# Editing a minibinder against ribosomal protein bL17

The target is large ribosomal subunit protein bL17 from Ehrlichia ruminantium.

Target sequence: MRHRVAHRKFSRTSAHRISMLLNLSISLIKHERITTTLPKAKELRPYVEKLITIGKVYREKNLVYGKRLLISKLKNIDATDKLIDVLSVRYKSRNGGYTRIMKNGFRKGDCAPIAIIELVDRQIVSQS

Starting binder sequence: GLSTKEKIKILKEILKIIKKFKPKISDPEIKKLLKDFILIVEHAIFDLAIEEIEEEKAEEDEQ

This is the structural model for those sequences.
């Protein structure tokens, strides 16, 4: 009988992938809706949701530590402040599922699948 | 032994030393290696912080 435990594998380009995810996370936190390729959106989703979870937990337990942890990770004070002050409050009663991915056609040229990833419960833009 | 919190603290102290030393290095290839190492360690700290939260939630749910 074989039991496979999920294992975390770090690629040779882990630093480049981490940097890409950080930049996309900052953009998603700031704009709450971004367009990217479908594979990048799927990879970004769990990463951003983990960031929101950290913000929610440490906002209540140890705000100074949580802010320092997120600043060290994101290297962006504005994104950290929004994550703690706005998003952590917005999703206080939600247990996961803070993002939504929608397919948005294909890029010309290489036909790459395009997606929109956005934060749930964002304010619906219907006023100017 | 080493708890998840102790692992995070040790990694943060290692980062502090590396970040103090990195600006004093003029070799761009070594500087790039240190930059990449910092990113990897910061990601490990992030994963450990999530792991701690998940462990505490699982213990509370069993009670």
């Amino acid at each position: 009988m074989r039991h496979r435990v999920a294992h975390r594998k770090f690629s040779r380009t882990s630093a480049h992938r981490i940097s890409m995810l950080l930049n996309l996370s900052i953009s998603l936190i700031k704009h709450e809706r971004i367009t990217t390729t479908l594979p990048k959106a799927k990879e970004l989703r769990p990463y951003v949701e983990k960031l929101i979870t950290i913000g929610k937990v440490y906002r209540e337990k140890n705000l100074v530590y949580g802010k320092r942890l997120l600043i060290s990770k994101l290297k962006n004070i504005d994104a950290t402040d929004k994550l703690i002050d706005v998003l952590s409050v917005r999703y206080k009663s939600r247990n996961g599922g803070y993002t939504r991915i929608m397919k948005n056609g294909f890029r010309k040229g290489d036909c790459a699948p395009i997606a929109i990833i956005e934060l749930v419960d964002r304010q619906i833009v219907s006023q100017s | 032994g080493l708890s998840t919190k102790e692992k995070i603290k040790i990694l943060k102290e290692i980062l502090k030393i590396i970040k103090k030393f990195k600006p004093k290095i003029s070799d761009p290839e070594i500087k790039k290696l240190l930059k990449d190492f910092i990113l990897i360690v910061e990601h490990a700290i992030f994963d450990l912080a999530i792991e701690e939260i998940e462990e505490e939630k699982a213990e509370e749910d069993e009670q």

All structures and binding changes here come from computer predictions of each variant's interface, not from measurements.

## The binder's second helix

The first variant carries Glu42→Asn/Ile50→Tyr, both in the binder's second helix, and the modelled interaction gets stronger. The starting design cannot be placed reliably on the target, so there are no old contacts to compare. Now Tyr50 rests against target Lys50 and Thr53, while Asn42 only grazes target Ser72, Lys73 and Lys75. The broad ring may give the helix an anchor, though the two edits are not separated. This variant becomes the baseline, the design on which further edits are made.

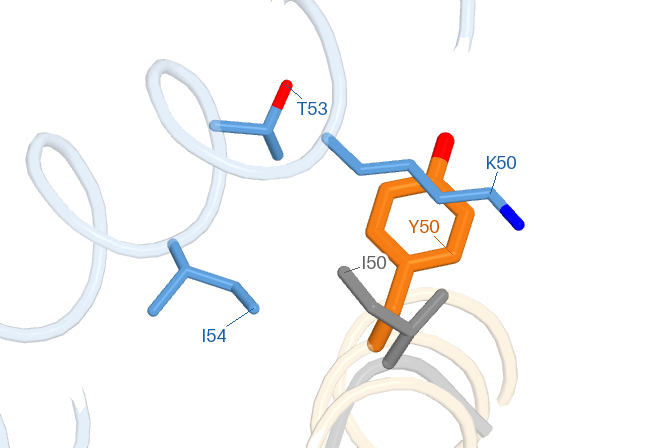
Ile50→Tyr, with the old side chain in gray, the new one in orange, and target Lys50, Thr53 and Ile54 in blue. Each close-up shows one of several predicted models, with close polar atoms joined by dashes; a bond that most other predictions lack is treated as absent in the text.

With Leu39→Pro/Asn42→Asp, the predicted interaction weakens. Leu39 covers Ala15, Ile18 and Ser19 on a target helix, whereas proline reaches only Ala15. Asp42 gains a salt bridge to Lys75 in a target loop, and binder Ile40 picks up target Ser14. Proline lacks the backbone hydrogen that a helix relies on, so strain and lost packing may outweigh these gains. The baseline stays.

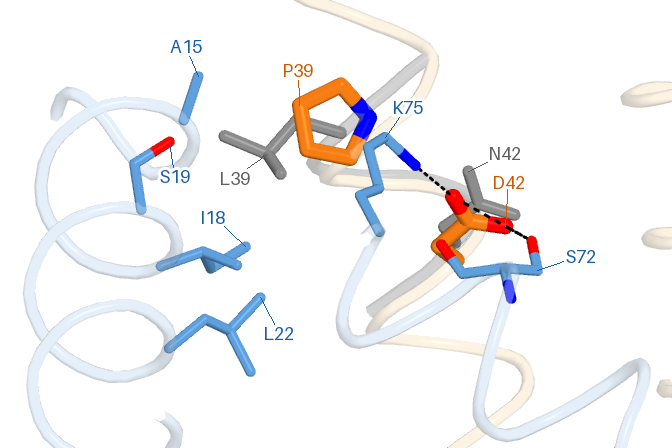
Leu39→Pro/Asn42→Asp, with target Ala15, Ile18, Ser19 and Lys75.

Leu39→Phe/Ile45→Tyr/Ala49→Phe makes the modelled interaction far weaker. In the baseline, Leu39 sits against the target's Ala15 patch, and Ile45 and Ala49 just brush target Leu69. With three aromatic rings added, the binder has no dependable placement. Crowding is plausible, but no single ring can be blamed, and all are discarded.

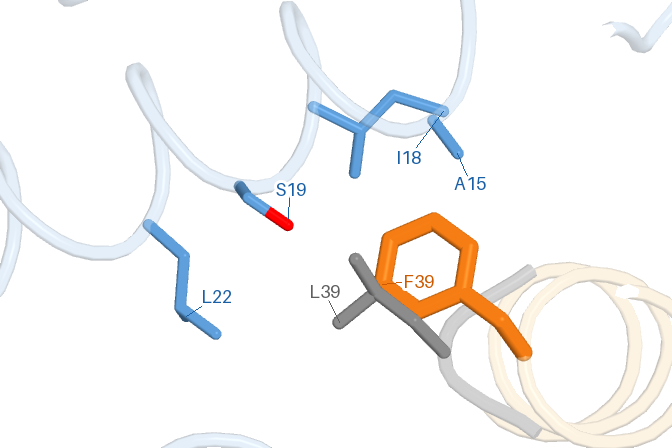
Leu39→Phe beside target Ala15, Ile18, Ser19 and Leu22.

## Around target Leu69, Lys73 and Ala15

Next comes Lys12→Glu/Leu15→Ala/Ala49→Val, which strengthens the computed interaction. Where Ala49 hardly reaches target Leu69, the branched valine settles against target Ile54, Tyr58 and Leu69. In the binder's first helix, Glu12 turns a glancing contact with target Tyr65 into a hydrogen bond, while position 15 has no lasting contact before or after. Better hydrophobic filling and the new bond could both help. All three edits enter the baseline.

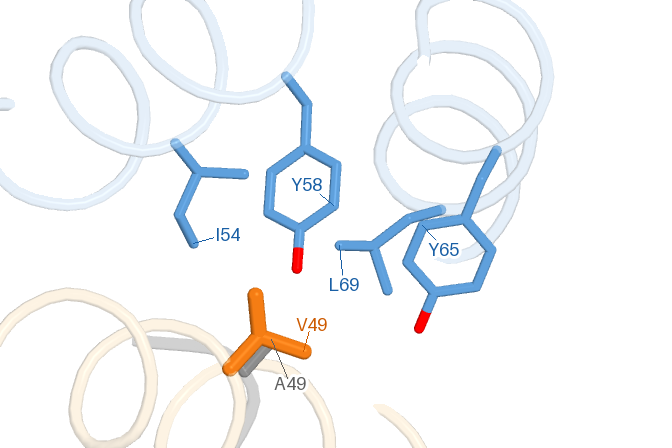
Ala49→Val among target Ile54, Tyr58, Tyr65 and Leu69.

Phe46→Leu, on its own, gives a stronger modelled interaction and is kept. The phenylalanine lies against target Lys50, Leu51, Ile54 and Lys73, and leucine retains only Leu51 and Lys73. Around it, target Lys73 trades a hydrogen bond with binder His43 for one with Asn42, and forms a salt bridge with binder Glu12, which gives up its bond to target Tyr65. Binder Ile40 gains target Ile18, while Val49 loses target Tyr58. The smaller side chain touches less, but it may let its neighbours seat better.

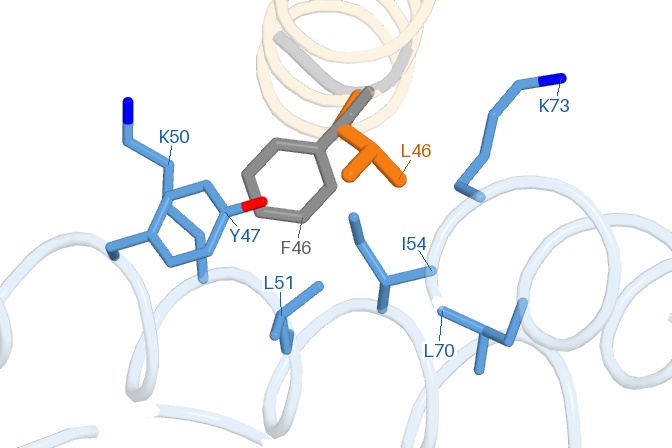
Phe46→Leu with target Lys50, Leu51, Ile54 and Lys73.

After Asp36→Thr/Ile45→Pro, the predicted interaction is much weaker. The baseline has Asp36 against target Ala15 and Ile45 against target Lys73, but the variant's position is too uncertain to assign contacts. A proline within the contacting helix is the likelier culprit, although threonine is not tested alone. Neither edit is retained.

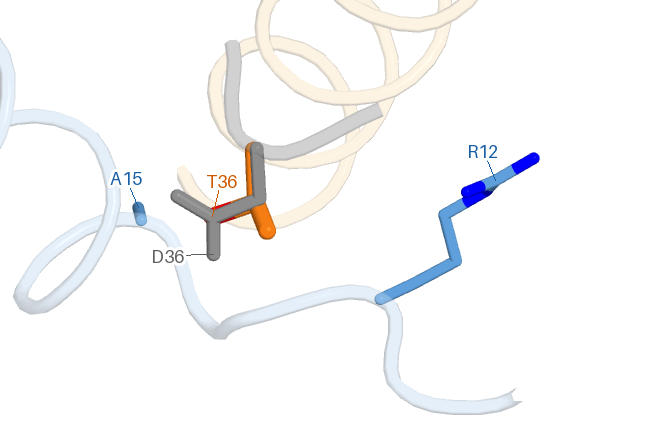
Asp36→Thr near target Arg12 and Ala15.

## Target Tyr47 and the binder's first helix

Asp47→Met leaves the modelled interaction about the same. Binder Asp47 forms a salt bridge with target Lys50, and methionine replaces it with packing against target Tyr47 and Lys50. Binder Tyr50 also gains target Ile54, while Leu46 loses target Leu51. These exchanges seem to cancel, and the baseline keeps aspartate.

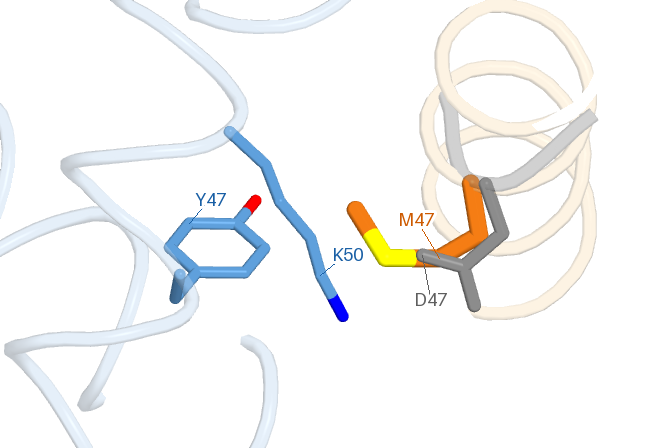
Asp47→Met facing target Tyr47 and Lys50.

Reversing a charge in the first helix with Glu13→Lys has little effect on predicted binding. Neither side chain stays in contact with the target. The hydrogen bond from binder Asn42 to target Lys73 disappears without evident cost, which cautions against reading too much into one bond. The edit is set aside.

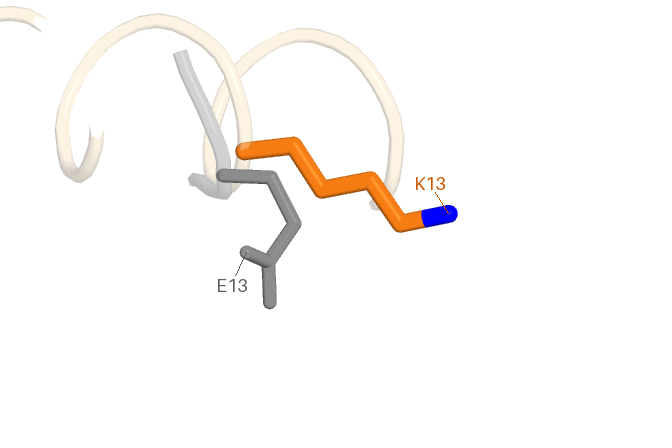
Glu13→Lys, with no target residue near enough to draw.

The modelled interaction grows stronger with Leu33→Asp/His43→Tyr. Leu33 has no persistent partner on the target, and Asp33 only skims target Arg12. Tyr43 sits against target Ile18 and Tyr47, just as histidine does, so the contacts do not clearly explain the gain. A larger ring may cover that patch better, or the acid may be attracted to the arginine. Both edits join the baseline.

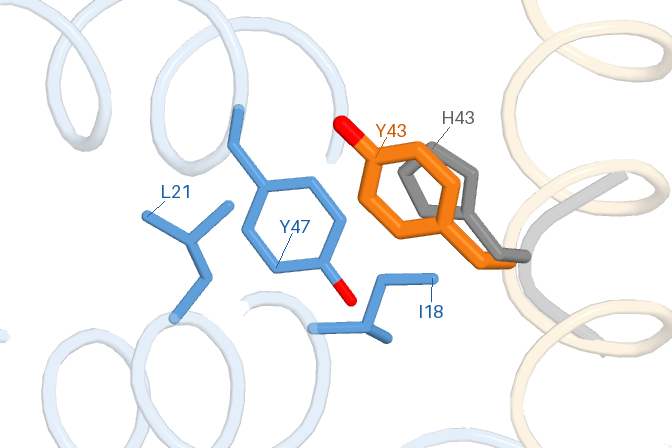
His43→Tyr beside target Ile18, Leu21 and Tyr47.

## Facing target Lys73 and Lys50

Asn42→Glu/Tyr50→Trp sharply weakens the computed interaction. Glu42 still lies along target Lys73 and adds a salt bridge to target Lys75, but lacks asparagine's hydrogen bond to Lys73. Binder Glu12 switches from its Lys73 salt bridge to a hydrogen bond with target Tyr65, and Asp36 pairs with target Arg12. Trp50 keeps tyrosine's partners, target Lys50 and Thr53. Either the disturbed network around Lys73 or the bulkier ring could outweigh the new salt bridges. The baseline is unchanged.

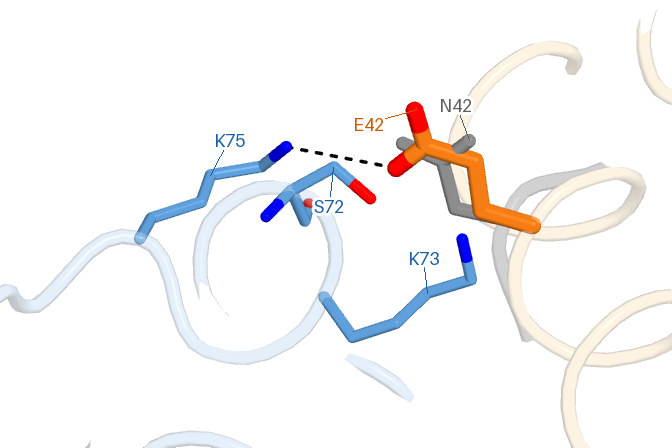
Asn42→Glu with target Ser72, Lys73 and Lys75.

For Asn42→His/Tyr43→His, the predicted interaction is also far weaker. His42 touches target Ser72 and Lys73, but its hydrogen bond goes to the Ser72 backbone instead of Lys73. Binder Glu12 again trades Lys73 for target Tyr65, and Leu46 trades it for target Ile54. His43 keeps the contacts with target Ile18 and Tyr47. A looser hold on Lys73 and the smaller ring at position 43 may both contribute, and the pair is dropped.

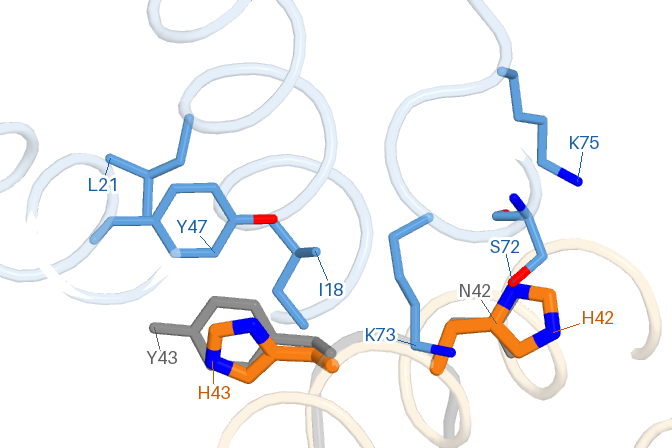
Asn42→His/Tyr43→His with target Ile18, Tyr47, Ser72 and Lys73.

The single edit Tyr50→Val greatly weakens the modelled interaction. Tyrosine spans target Lys50 and Thr53, whereas valine meets Lys50 and Ile54. The salt bridge between binder Glu12 and target Lys73 is lost too. This variant isolates position 50 and suggests that a short hydrophobic side chain cannot stand in for tyrosine's long, flat surface. Tyr50 stays.

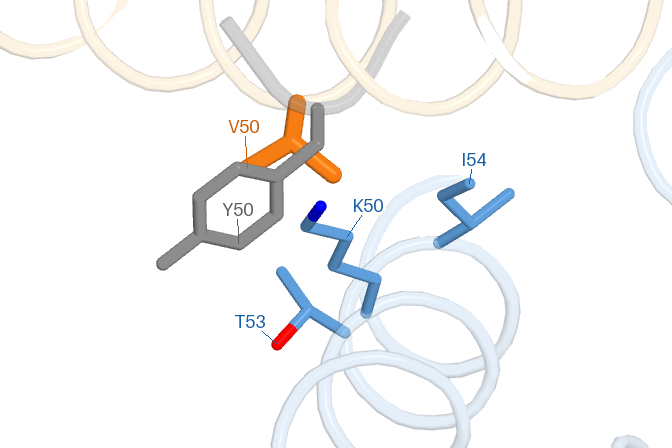
Tyr50→Val against target Lys50, Thr53 and Ile54.

Val49→Ile/Tyr50→Gln yields a much weaker predicted interaction. Ile49 meets the same target residues as valine, Ile54 and Leu69. Gln50 keeps target Lys50 but loses Thr53, and binder Ile53 comes away from target Tyr58. Given the valine result at position 50, removal of the ring is the likely cause, though isoleucine may play a part. Neither edit is adopted.

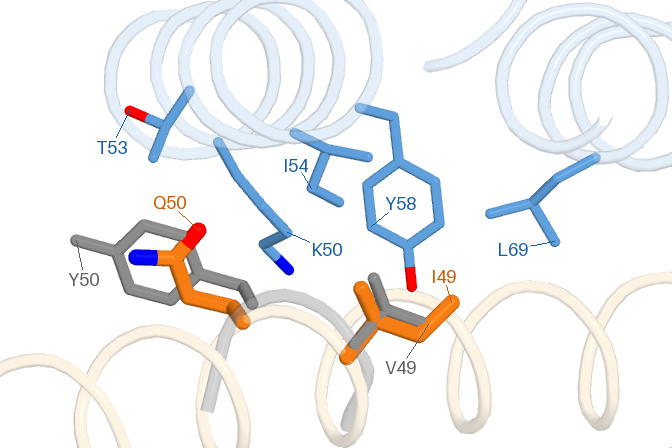
Val49→Ile/Tyr50→Gln with target Lys50, Thr53, Ile54, Tyr58 and Leu69.

Asp47→Met returns on the current baseline, and this time the modelled interaction gets stronger. Methionine again exchanges the salt bridge to target Lys50 for packing against target Tyr47 and Lys50, but now binder Leu46 gains target Leu69 and keeps Leu51. The only baseline changes since the earlier attempt are Asp33 and Tyr43. Because Tyr43 lies one helical turn away and also touches target Tyr47, it may create a better setting for a flexible nonpolar side chain. Met47 is carried forward.

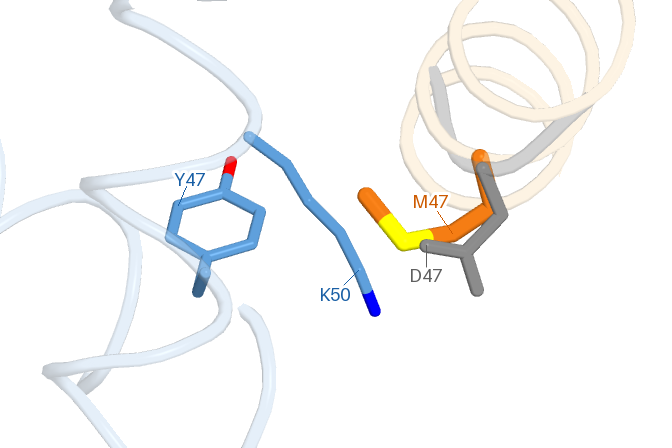
Asp47→Met next to target Tyr47 and Lys50.

## Along the binder's two helices

Pro23→Ala, in the first helix, leaves predicted binding essentially level. Alanine generally suits a helix better than proline, but neither residue makes sustained contact with the target here. The baseline retains Pro23.

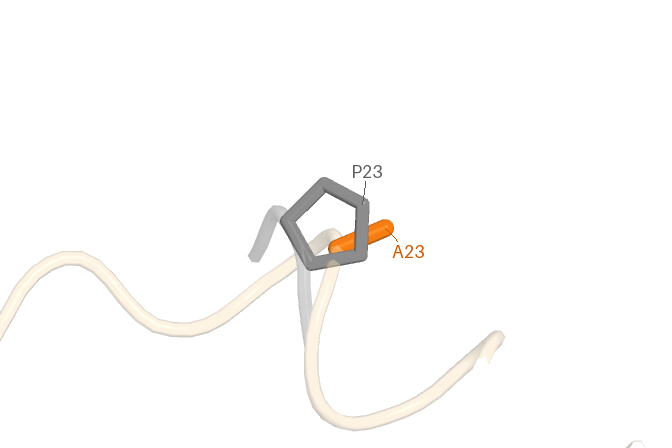
Pro23→Ala, with no target residue close enough to show.

With Asp36→Asn/Glu52→Asn, the computed interaction holds steady. Position 36 rests on target Ala15 with either side chain, and position 52 only grazes target Tyr58 in both cases. These contacts apparently do not need a negative charge. The edits are not kept.

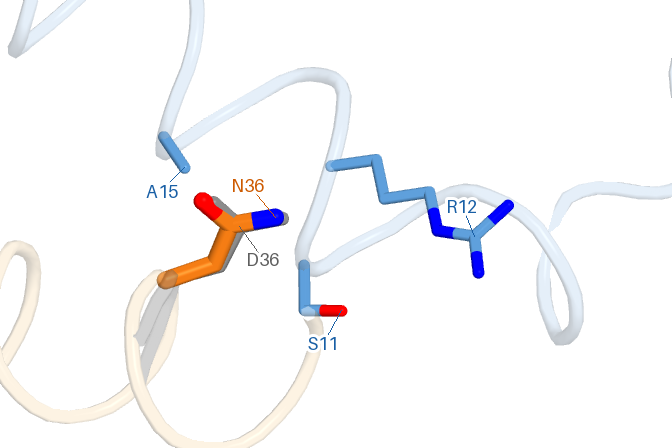
Asp36→Asn near target Ser11, Arg12 and Ala15.

Lys35→Glu makes no appreciable difference to the modelled interaction. Although position 35 belongs to the second helix, neither residue engages the target consistently, which probably explains why the charge reversal is tolerated. Lys35 remains.

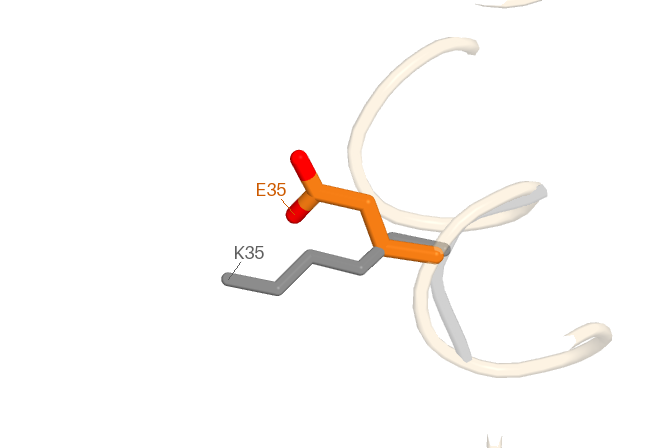
Lys35→Glu, with no target residue within drawing range.

Tried alone, Asp36→Asn leaves the predicted interaction much as it is. Asparagine preserves the contact with target Ala15, as might be expected from its similar size and shape. The baseline keeps Asp36.

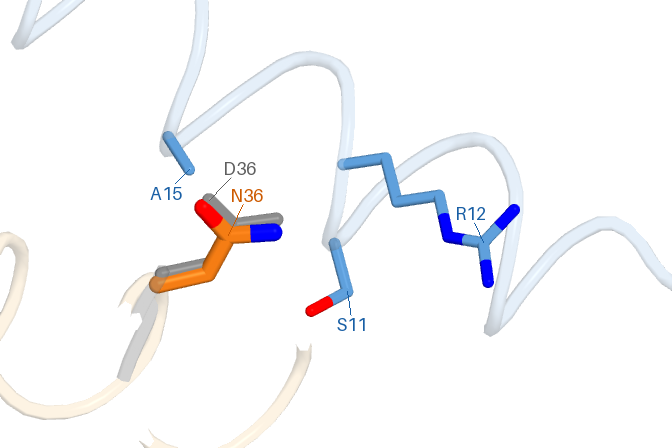
Asp36→Asn alongside target Ser11, Arg12 and Ala15.

Glu51→Gln neither strengthens nor weakens the modelled interaction noticeably. Despite sitting next to binder Tyr50, this position has no stable target contact as an acid or an amide. The edit is left out.

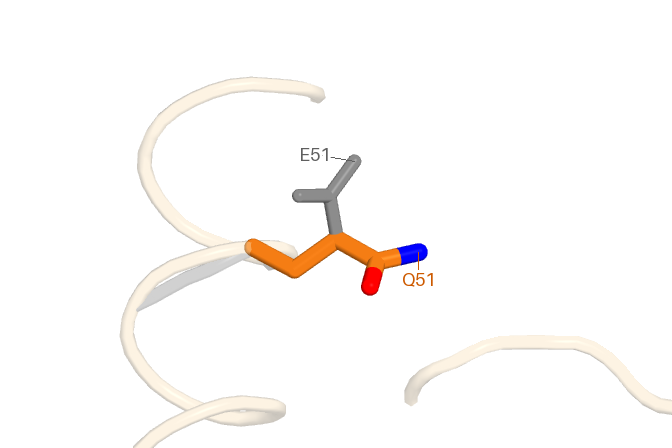
Glu51→Gln, with no target residue close enough to appear.

## The whole interface

The best design combines Lys12→Glu/Leu15→Ala/Leu33→Asp/Glu42→Asn/His43→Tyr/Phe46→Leu/Asp47→Met/Ala49→Val/Ile50→Tyr. Its modelled interaction is far stronger than that of the starting design, and its interface is predicted with confidence.

Final binder sequence: GLSTKEKIKILEEIAKIIKKFKPKISDPEIKKDLKDFILIVNYAILMLVYEEIEEEKAEEDEQ

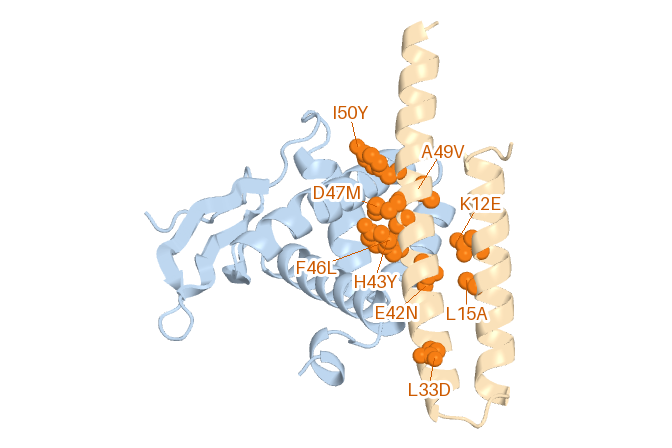
The final complex, with the target in pale blue, the binder in pale orange, and side chains that differ from the start as orange spheres.

The predictions favor a binder helix that lays a mostly nonpolar face across the target's helices. At one end, binder Leu39 and Ile40 cover target Ala15 and Ile18. In the middle, tyrosine at binder position 43 and methionine at 47 share target Tyr47, and leucine is preferred over phenylalanine at 46, against target Leu51, Leu69 and Lys73. Farther along, binder Val49 meets target Ile54 and Leu69, and binder Ile53 meets target Ile54, Val57 and Tyr58. Binder position 50 favors tyrosine, spread over target Lys50, Thr53 and Ile54.

Among polar contacts, the favored arrangement holds target Lys73 with a salt bridge from binder Glu12 and a hydrogen bond from Asn42, although neither residue is tested alone. At the edges, binder Glu29 and Glu56 pair with target Arg12 and Lys61.

The predictions argue against replacing Tyr50 and, on the less direct evidence of combined edits, against prolines in the contacting helix, several added aromatic rings at once, and acids or histidine at binder position 42. Changing charges that make no contact with the target offers little predicted benefit.